# Fitting a minibinder to the loops of a thioredoxin

The site on this target, a thiol-disulfide isomerase/thioredoxin from Pseudomonadota, poses a mixed chemical problem. Built largely from loops, it sets a tryptophan, a methionine and several prolines beside charged side chains and exposed backbone. A binder has to cover the nonpolar surfaces without stranding polar groups that would otherwise bond to water.

Target sequence: MAAAWRGGPLPALHLATLDGGRVHLPHDFSGRPLLVNVWASWCPPCIEEMPELDRFAREQGTEGVQVLGLALDEPDAVRAFLERVPVRYPLAIDAPGPADAGVRLGNPRGMLPYSVLVSADGRLLKQKIGPFEPGEIDRWAGP

Starting minibinder, 65 residues: GEAFKEAKKIIESIAKAVGDPNLEKAAKIYTDRMNYLELDPEEEKEVAKEYLEQFNKTKDAILNQ

All structures and changes in binding described here come from computation, with no measurement behind them. Each mutant is compared with the parent sequence, meaning the best design up to that point. Target residues are always labelled as such, and all others belong to the binder.

## The target's tryptophan and arginine loops

What does K25N do in helix 2?

Prediction: The mutant is expected to be a weaker binder. K25 lies against target W42, whereas asparagine only grazes target W42 and D73. Lysine's long hydrocarbon stem probably covers the indole ring better than a short amide can. K25 stays.

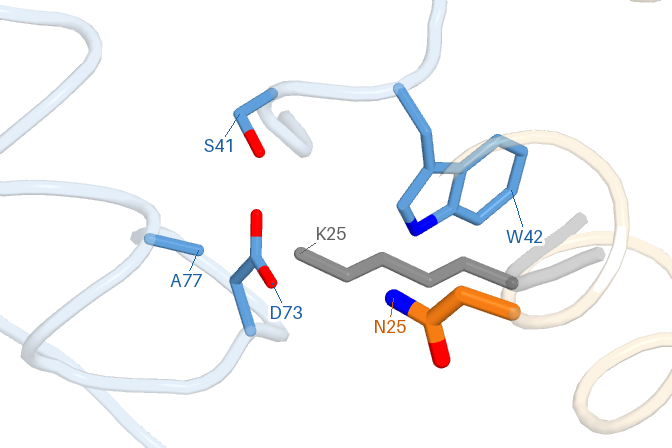
K25N beside target W42 and D73, with the old side chain gray, the new one orange and target residues blue. These views use one predicted model apiece and draw its polar contacts as dashes; some don't hold up in repeat predictions, and the text doesn't count them.

What follows from Y51F, which removes a hydroxyl in helix 3?

Prediction: The modelled interface deteriorates. Y51 touches target R109 and M111 and hydrogen-bonds to the backbone of target R109, while phenylalanine keeps only the methionine contact. R33 gains contacts with target G97 and R109, but these apparently cannot make up for the hydroxyl's bond. Y51 is retained.

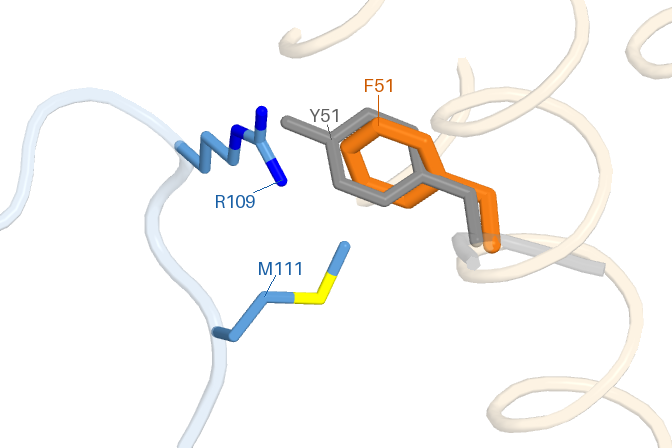
Y51F with target R109 and M111.

How does V47A in helix 3 fare?

Prediction: It comes out ahead. Alanine still meets target R109, as valine does, and L37 in the binder's loop now reaches that arginine too. The smaller side chain may let its neighbours settle closer. V47A enters the parent sequence.

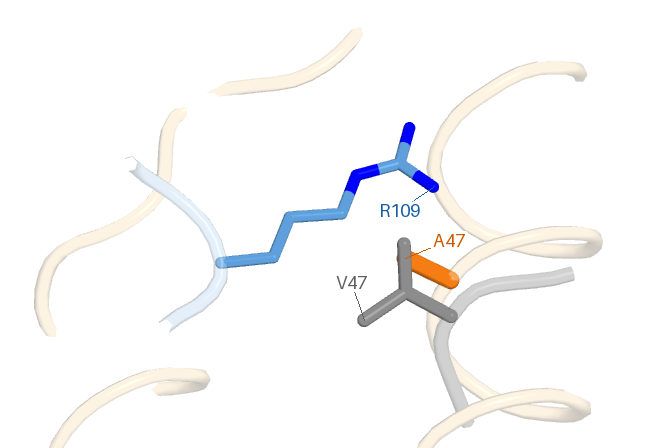
V47A next to target R109.

What happens when Q54F puts a ring on helix 3?

Prediction: This mutant is a poorer predicted binder. Q54 skims target M111 and L112. Phenylalanine rests more fully on the methionine but leaves the leucine, and R33 gains a hydrogen bond to the backbone of target G97. These contacts do not explain the decline, and the parent sequence is unchanged.

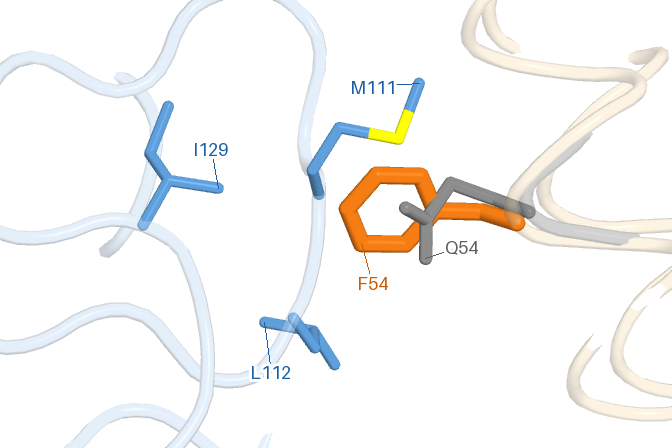
Q54F near target M111, L112 and I129.

## The end of helix 2 and its surroundings

How does R33W in helix 2 affect binding?

Prediction: The mutant is predicted to bind more weakly. R33 forms a salt bridge with target D100 and touches target G110. Tryptophan spreads over target G97, P98, V103, P108, R109 and G110 but cannot pair with the acid's charge. That pairing seems worth more than broad coverage, and R33 stays.

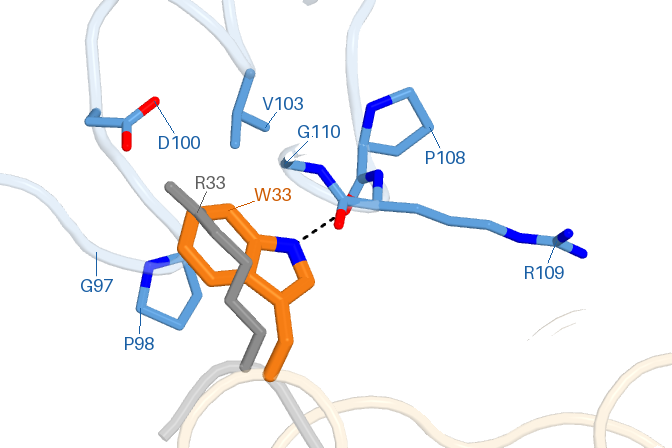
R33W among target G97, P98, D100, V103 and P108 to G110.

What if R33Y in helix 2 comes with Y51R, Q54S and I62E in helix 3?

Prediction: The mutant falls far behind. It cannot be placed reliably on the target, so its contacts are unknown. It removes the side chains that bond to target D100 and the backbone of target R109, and may bring a positive charge near that arginine. These are plausible causes, but no single replacement can be blamed, and none is kept.

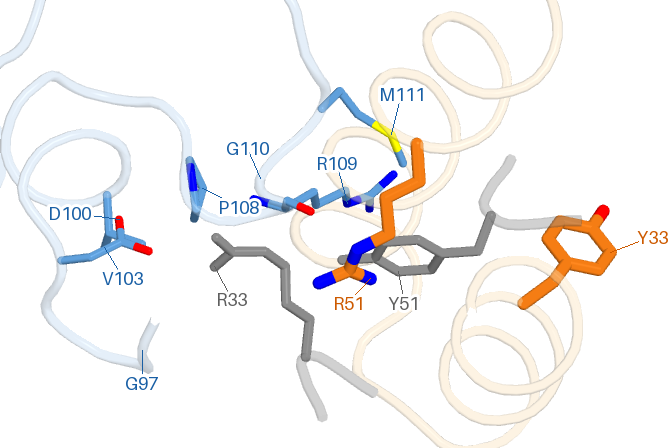
R33Y and Y51R laid onto the parent's pose, near target D100, R109 and M111.

What is the effect of Y36I at the end of helix 2?

Prediction: A much weaker binder is expected. Y36 lies across target G97 and P98, whereas isoleucine reaches only the proline, although L37 gains contact with target P108. A flat ring probably suits this glycine-proline stretch better than a branched side chain. Y36 remains.

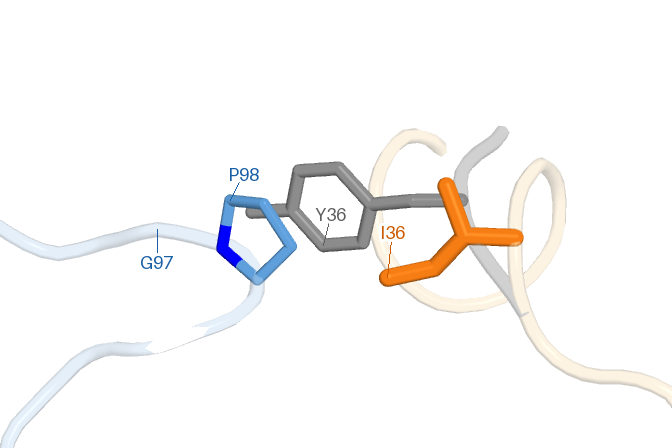
Y36I beside target G97 and P98.

How do Y36F, L37A, E43R and A47E, running from helix 2 into helix 3, perform together?

Prediction: The modelled interface deteriorates sharply, and no dependable binding arrangement emerges. In the parent sequence, L37 and A47 sit against target R109, E43 brushes it, and Y36 covers target G97 and P98. Changing both shape and charge around the arginine may be disruptive, but the effects cannot be separated. The set is dropped.

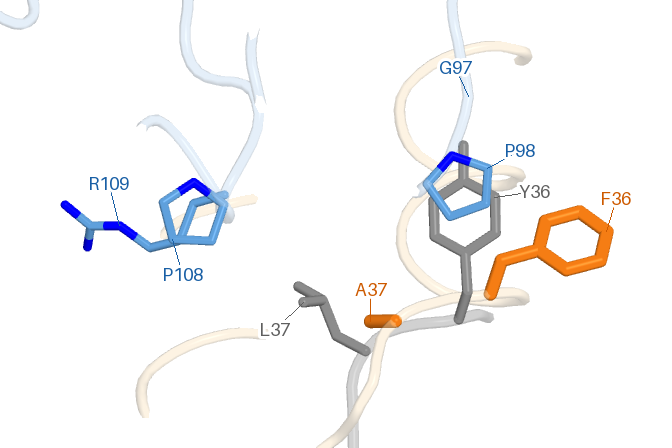
Y36F and L37A with target G97, P98, P108 and R109.

What comes of E24K in helix 2, L37G and D40S in the loop, and A47V in helix 3?

Prediction: The result is a far poorer predicted binder. Glycine loses the contact of L37 with target R109, and Y36 slips off target G97. Position 47 still meets the arginine, while positions 24 and 40 have no lasting contact before or after. A more flexible loop could contribute, as could undoing V47A. The parent sequence stands.

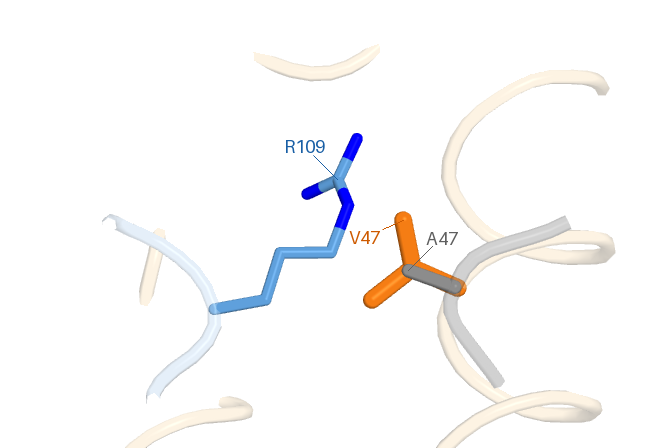
A47V next to target R109.

## The middle of helix 2

What does a positive charge do when I29R introduces it in helix 2?

Prediction: Expected binding is about the same. I29 touches target W42 and P96, and arginine keeps only the tryptophan. Meanwhile R33 bonds to the backbone of target G97 and L37 meets target P108, perhaps offsetting the loss. The replacement is not adopted.

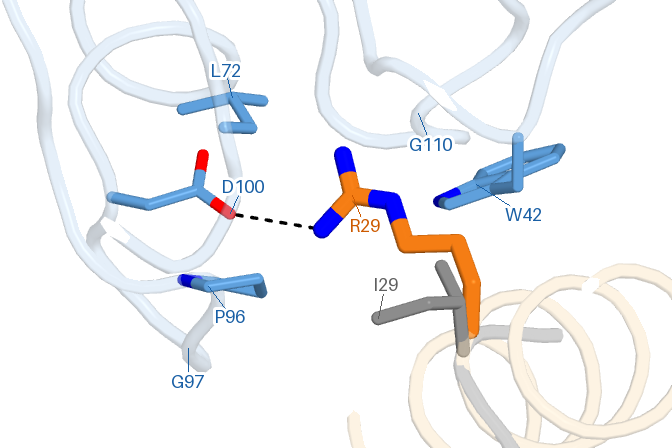
I29R near target W42, P96 and G97.

And what does I29Y do at the same position?

Prediction: This mutant is predicted to bind more tightly. Tyrosine preserves the contacts with target W42 and P96, extends to target G110 and L112, and hydrogen-bonds to the backbone of that glycine. A ring tipped with a hydroxyl appears to serve both the nonpolar and polar parts of this surface, even though L37 loses its hold on target R109. I29Y joins V47A in the parent sequence.

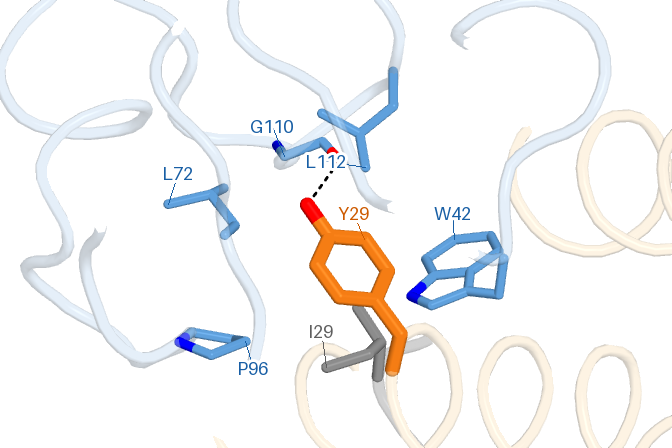
I29Y among target W42, L72, P96, G110 and L112.

## The outer ends of the binding helices

How does N22D, early in helix 2, compare?

Prediction: It comes out roughly level. Asparagine and aspartate are similar in shape and both lean on target W42, so the added charge seems to matter little. N22 stays.

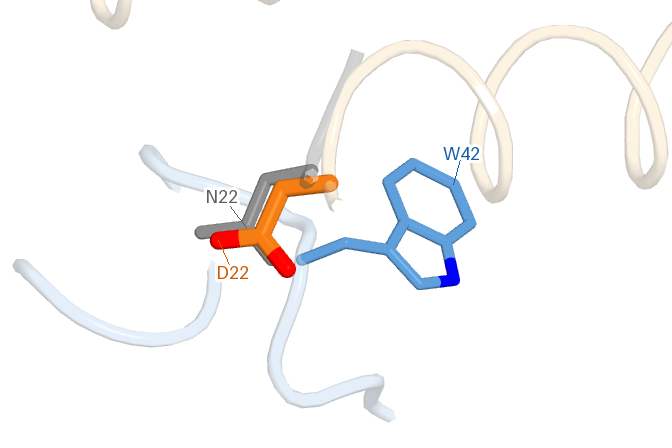
N22D beside target W42.

What does I62N change near the end of helix 3?

Prediction: Binding is expected to weaken. I62 makes glancing contact with target P44, and asparagine makes no steady contact. Even light nonpolar cover for the proline may help, or asparagine may support the helix less well. I62 is retained.

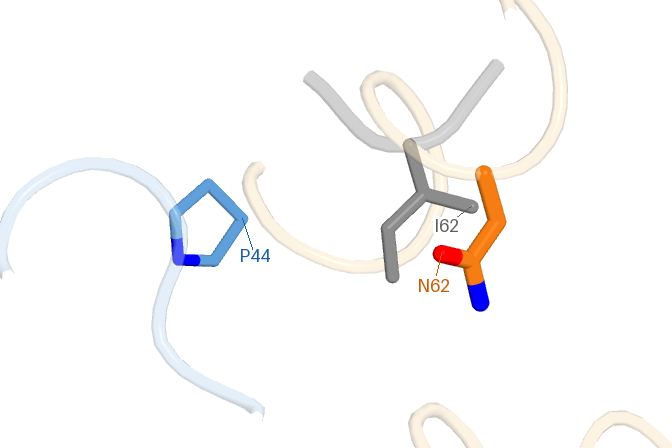
I62N near target P44.

What happens with R33L in helix 2 plus E50D, A61P and I62V in helix 3?

Prediction: The mutant is predicted to bind far more weakly, and it shifts on the target. The salt bridges from R33 to target D100 and from E50 to target R109 disappear, as do the contacts of position 61 with target P44 and Y36 with target G97. L33 now grazes target M111 and I129, and V62 grazes target R84. Lost charge pairs and a proline within a helix are likely contributors, though neither is isolated. Nothing is carried forward.

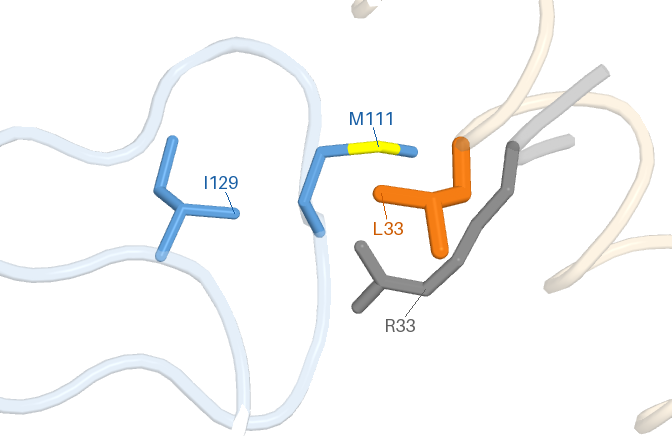
R33L near target M111 and I129, with the old binder laid onto the new pose.

## Across the binding face

Where do N22K, Y30L and D32E in helix 2, with A47V in helix 3, leave the design?

Prediction: There is little net change. Positions 22 and 30 lose contact with target W42, and K22 approaches the like charge of target R84. In possible compensation, K25 forms a salt bridge with target D73, while Q54 meets target W42 and bonds to the backbone of target L112. Position 32 stays off the interface, and position 47 still touches target R109. The parent sequence is kept.

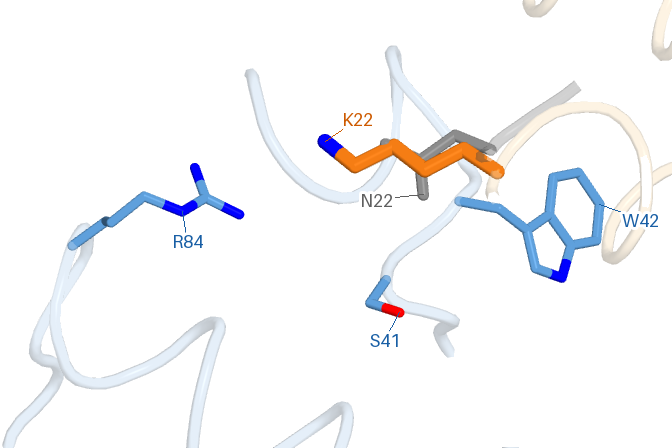
N22K with target S41, W42 and R84.

What does Y30L do alone?

Prediction: Modelled binding is essentially unchanged. Leucine gives up the contact of Y30 with target W42, but R33 and Q54 gain backbone hydrogen bonds to target G97 and L112 respectively, and L37 returns to target R109. The ring seems dispensable in this setting, although Y30 stays.

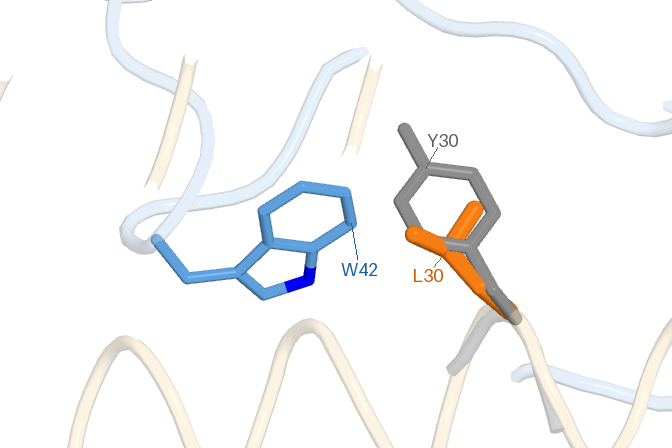
Y30L beside target W42.

How does L37M in the binder's loop fare?

Prediction: It is about as good a predicted binder as the parent sequence. Leucine brushes target P108, methionine brushes target P108 and R109, and Q54 loses contact with target M111. Either nonpolar side chain appears adequate for so light a contact. L37 remains.

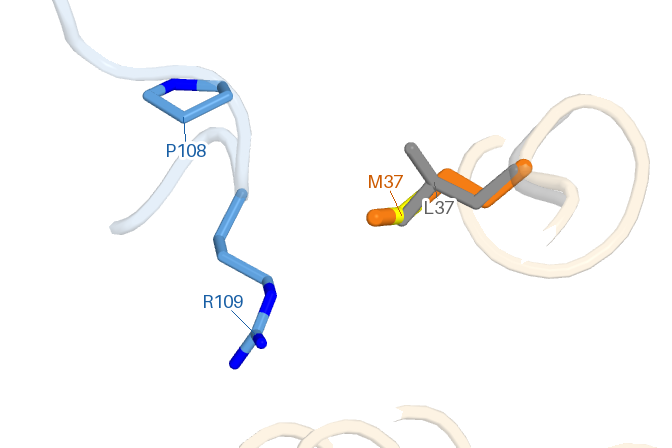
L37M near target P108 and R109.

What follows when A26W enlarges a side chain in helix 2?

Prediction: The mutant comes out behind. A26 sits against target W42, and tryptophan reaches further, to target C43, P44 and P45. However, Y30 loses target W42 and A61 loses target P44. Despite new contacts from R33 and L37, the bulky ring probably disturbs the fit of its neighbours. A26 is kept.

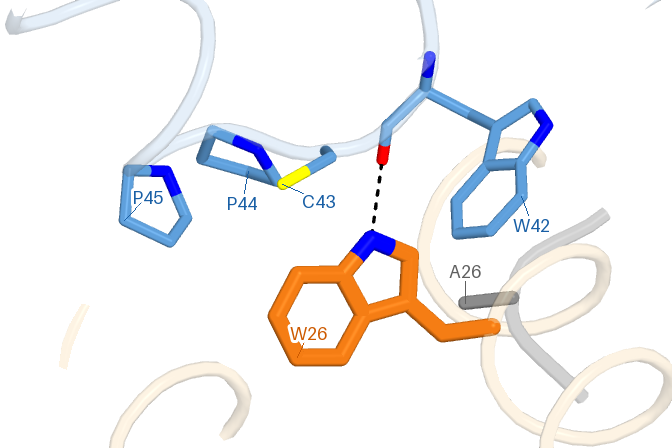
A26W with target W42, C43, P44 and P45.

What is the combined effect of I14T in helix 1, R33K in helix 2, and Q54F and K57L in helix 3?

Prediction: The modelled interface improves. K33 preserves the salt bridge to target D100 and the contact with target G110, adding a hydrogen bond to the backbone of target G97. Where Q54 meets target M111, F54 also covers target L112, I129 and G130. L57 newly skims target P45 and P131, and position 14 stays off the interface. Y30 gains target M111 and a backbone bond to target L112, while L37 regains target R109.

Wider nonpolar coverage with the charge pair intact may explain the gain, but no replacement can take sole credit. Q54F alone is unfavorable in an earlier parent sequence, so its value may depend on its neighbours. All four replacements are carried forward.

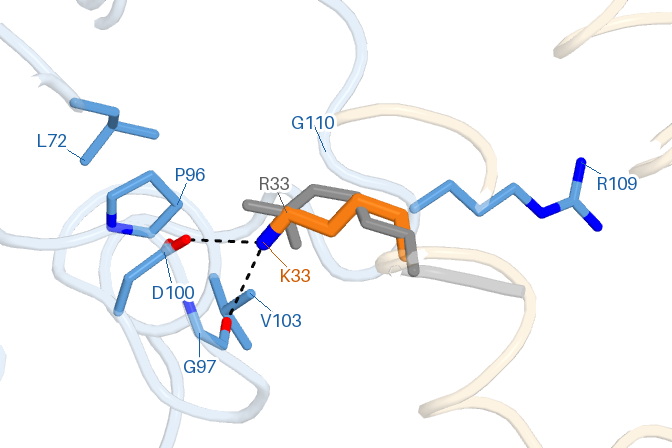
R33K among target G97, D100, R109 and G110.

## The whole interface

The best design carries I14T, I29Y, R33K, V47A, Q54F and K57L. It is expected to be a far stronger binder than the starting design, and its interface is modelled with confidence.

Final sequence: GEAFKEAKKIIESTAKAVGDPNLEKAAKYYTDKMNYLELDPEEEKEAAKEYLEFFNLTKDAILNQ

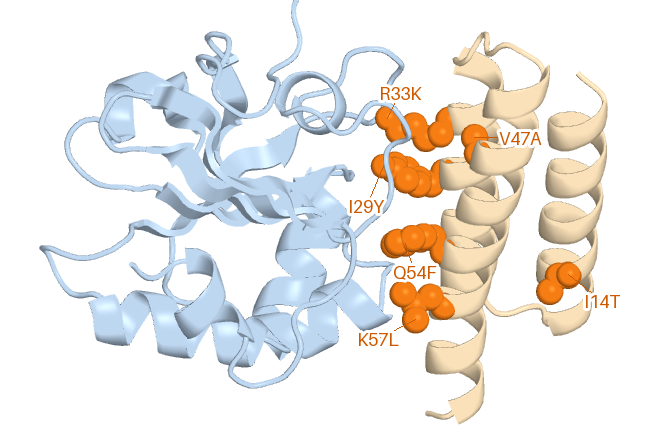
The final complex, with the target pale blue, the binder pale orange and side chains that differ from the start as orange spheres.

Around target W42, the predictions favor a long side chain at binder position 25, a small one at 26, and a tyrosine at 29 that also bonds to the backbone of target G110. Further along helix 2, they favor a positive charge at 33 for target D100 and a tyrosine ring at 36 over target G97 and P98.

On helix 3, they favor alanine at 47 and tyrosine at 51 beside target R109, with E50, never varied alone, supplying a salt bridge. Isoleucine is preferred to asparagine at 62, near target P44. Phenylalanine at 54 covers the patch around target M111, but is favored only in combination. Positions 22, 30 and 37 tolerate the single replacements tried.

The predictions argue against losing the charge at 33, the ring at 36 or the hydroxyl at 51, and against tryptophan at 26 or 33, where touching more of the target comes at the cost of existing interactions.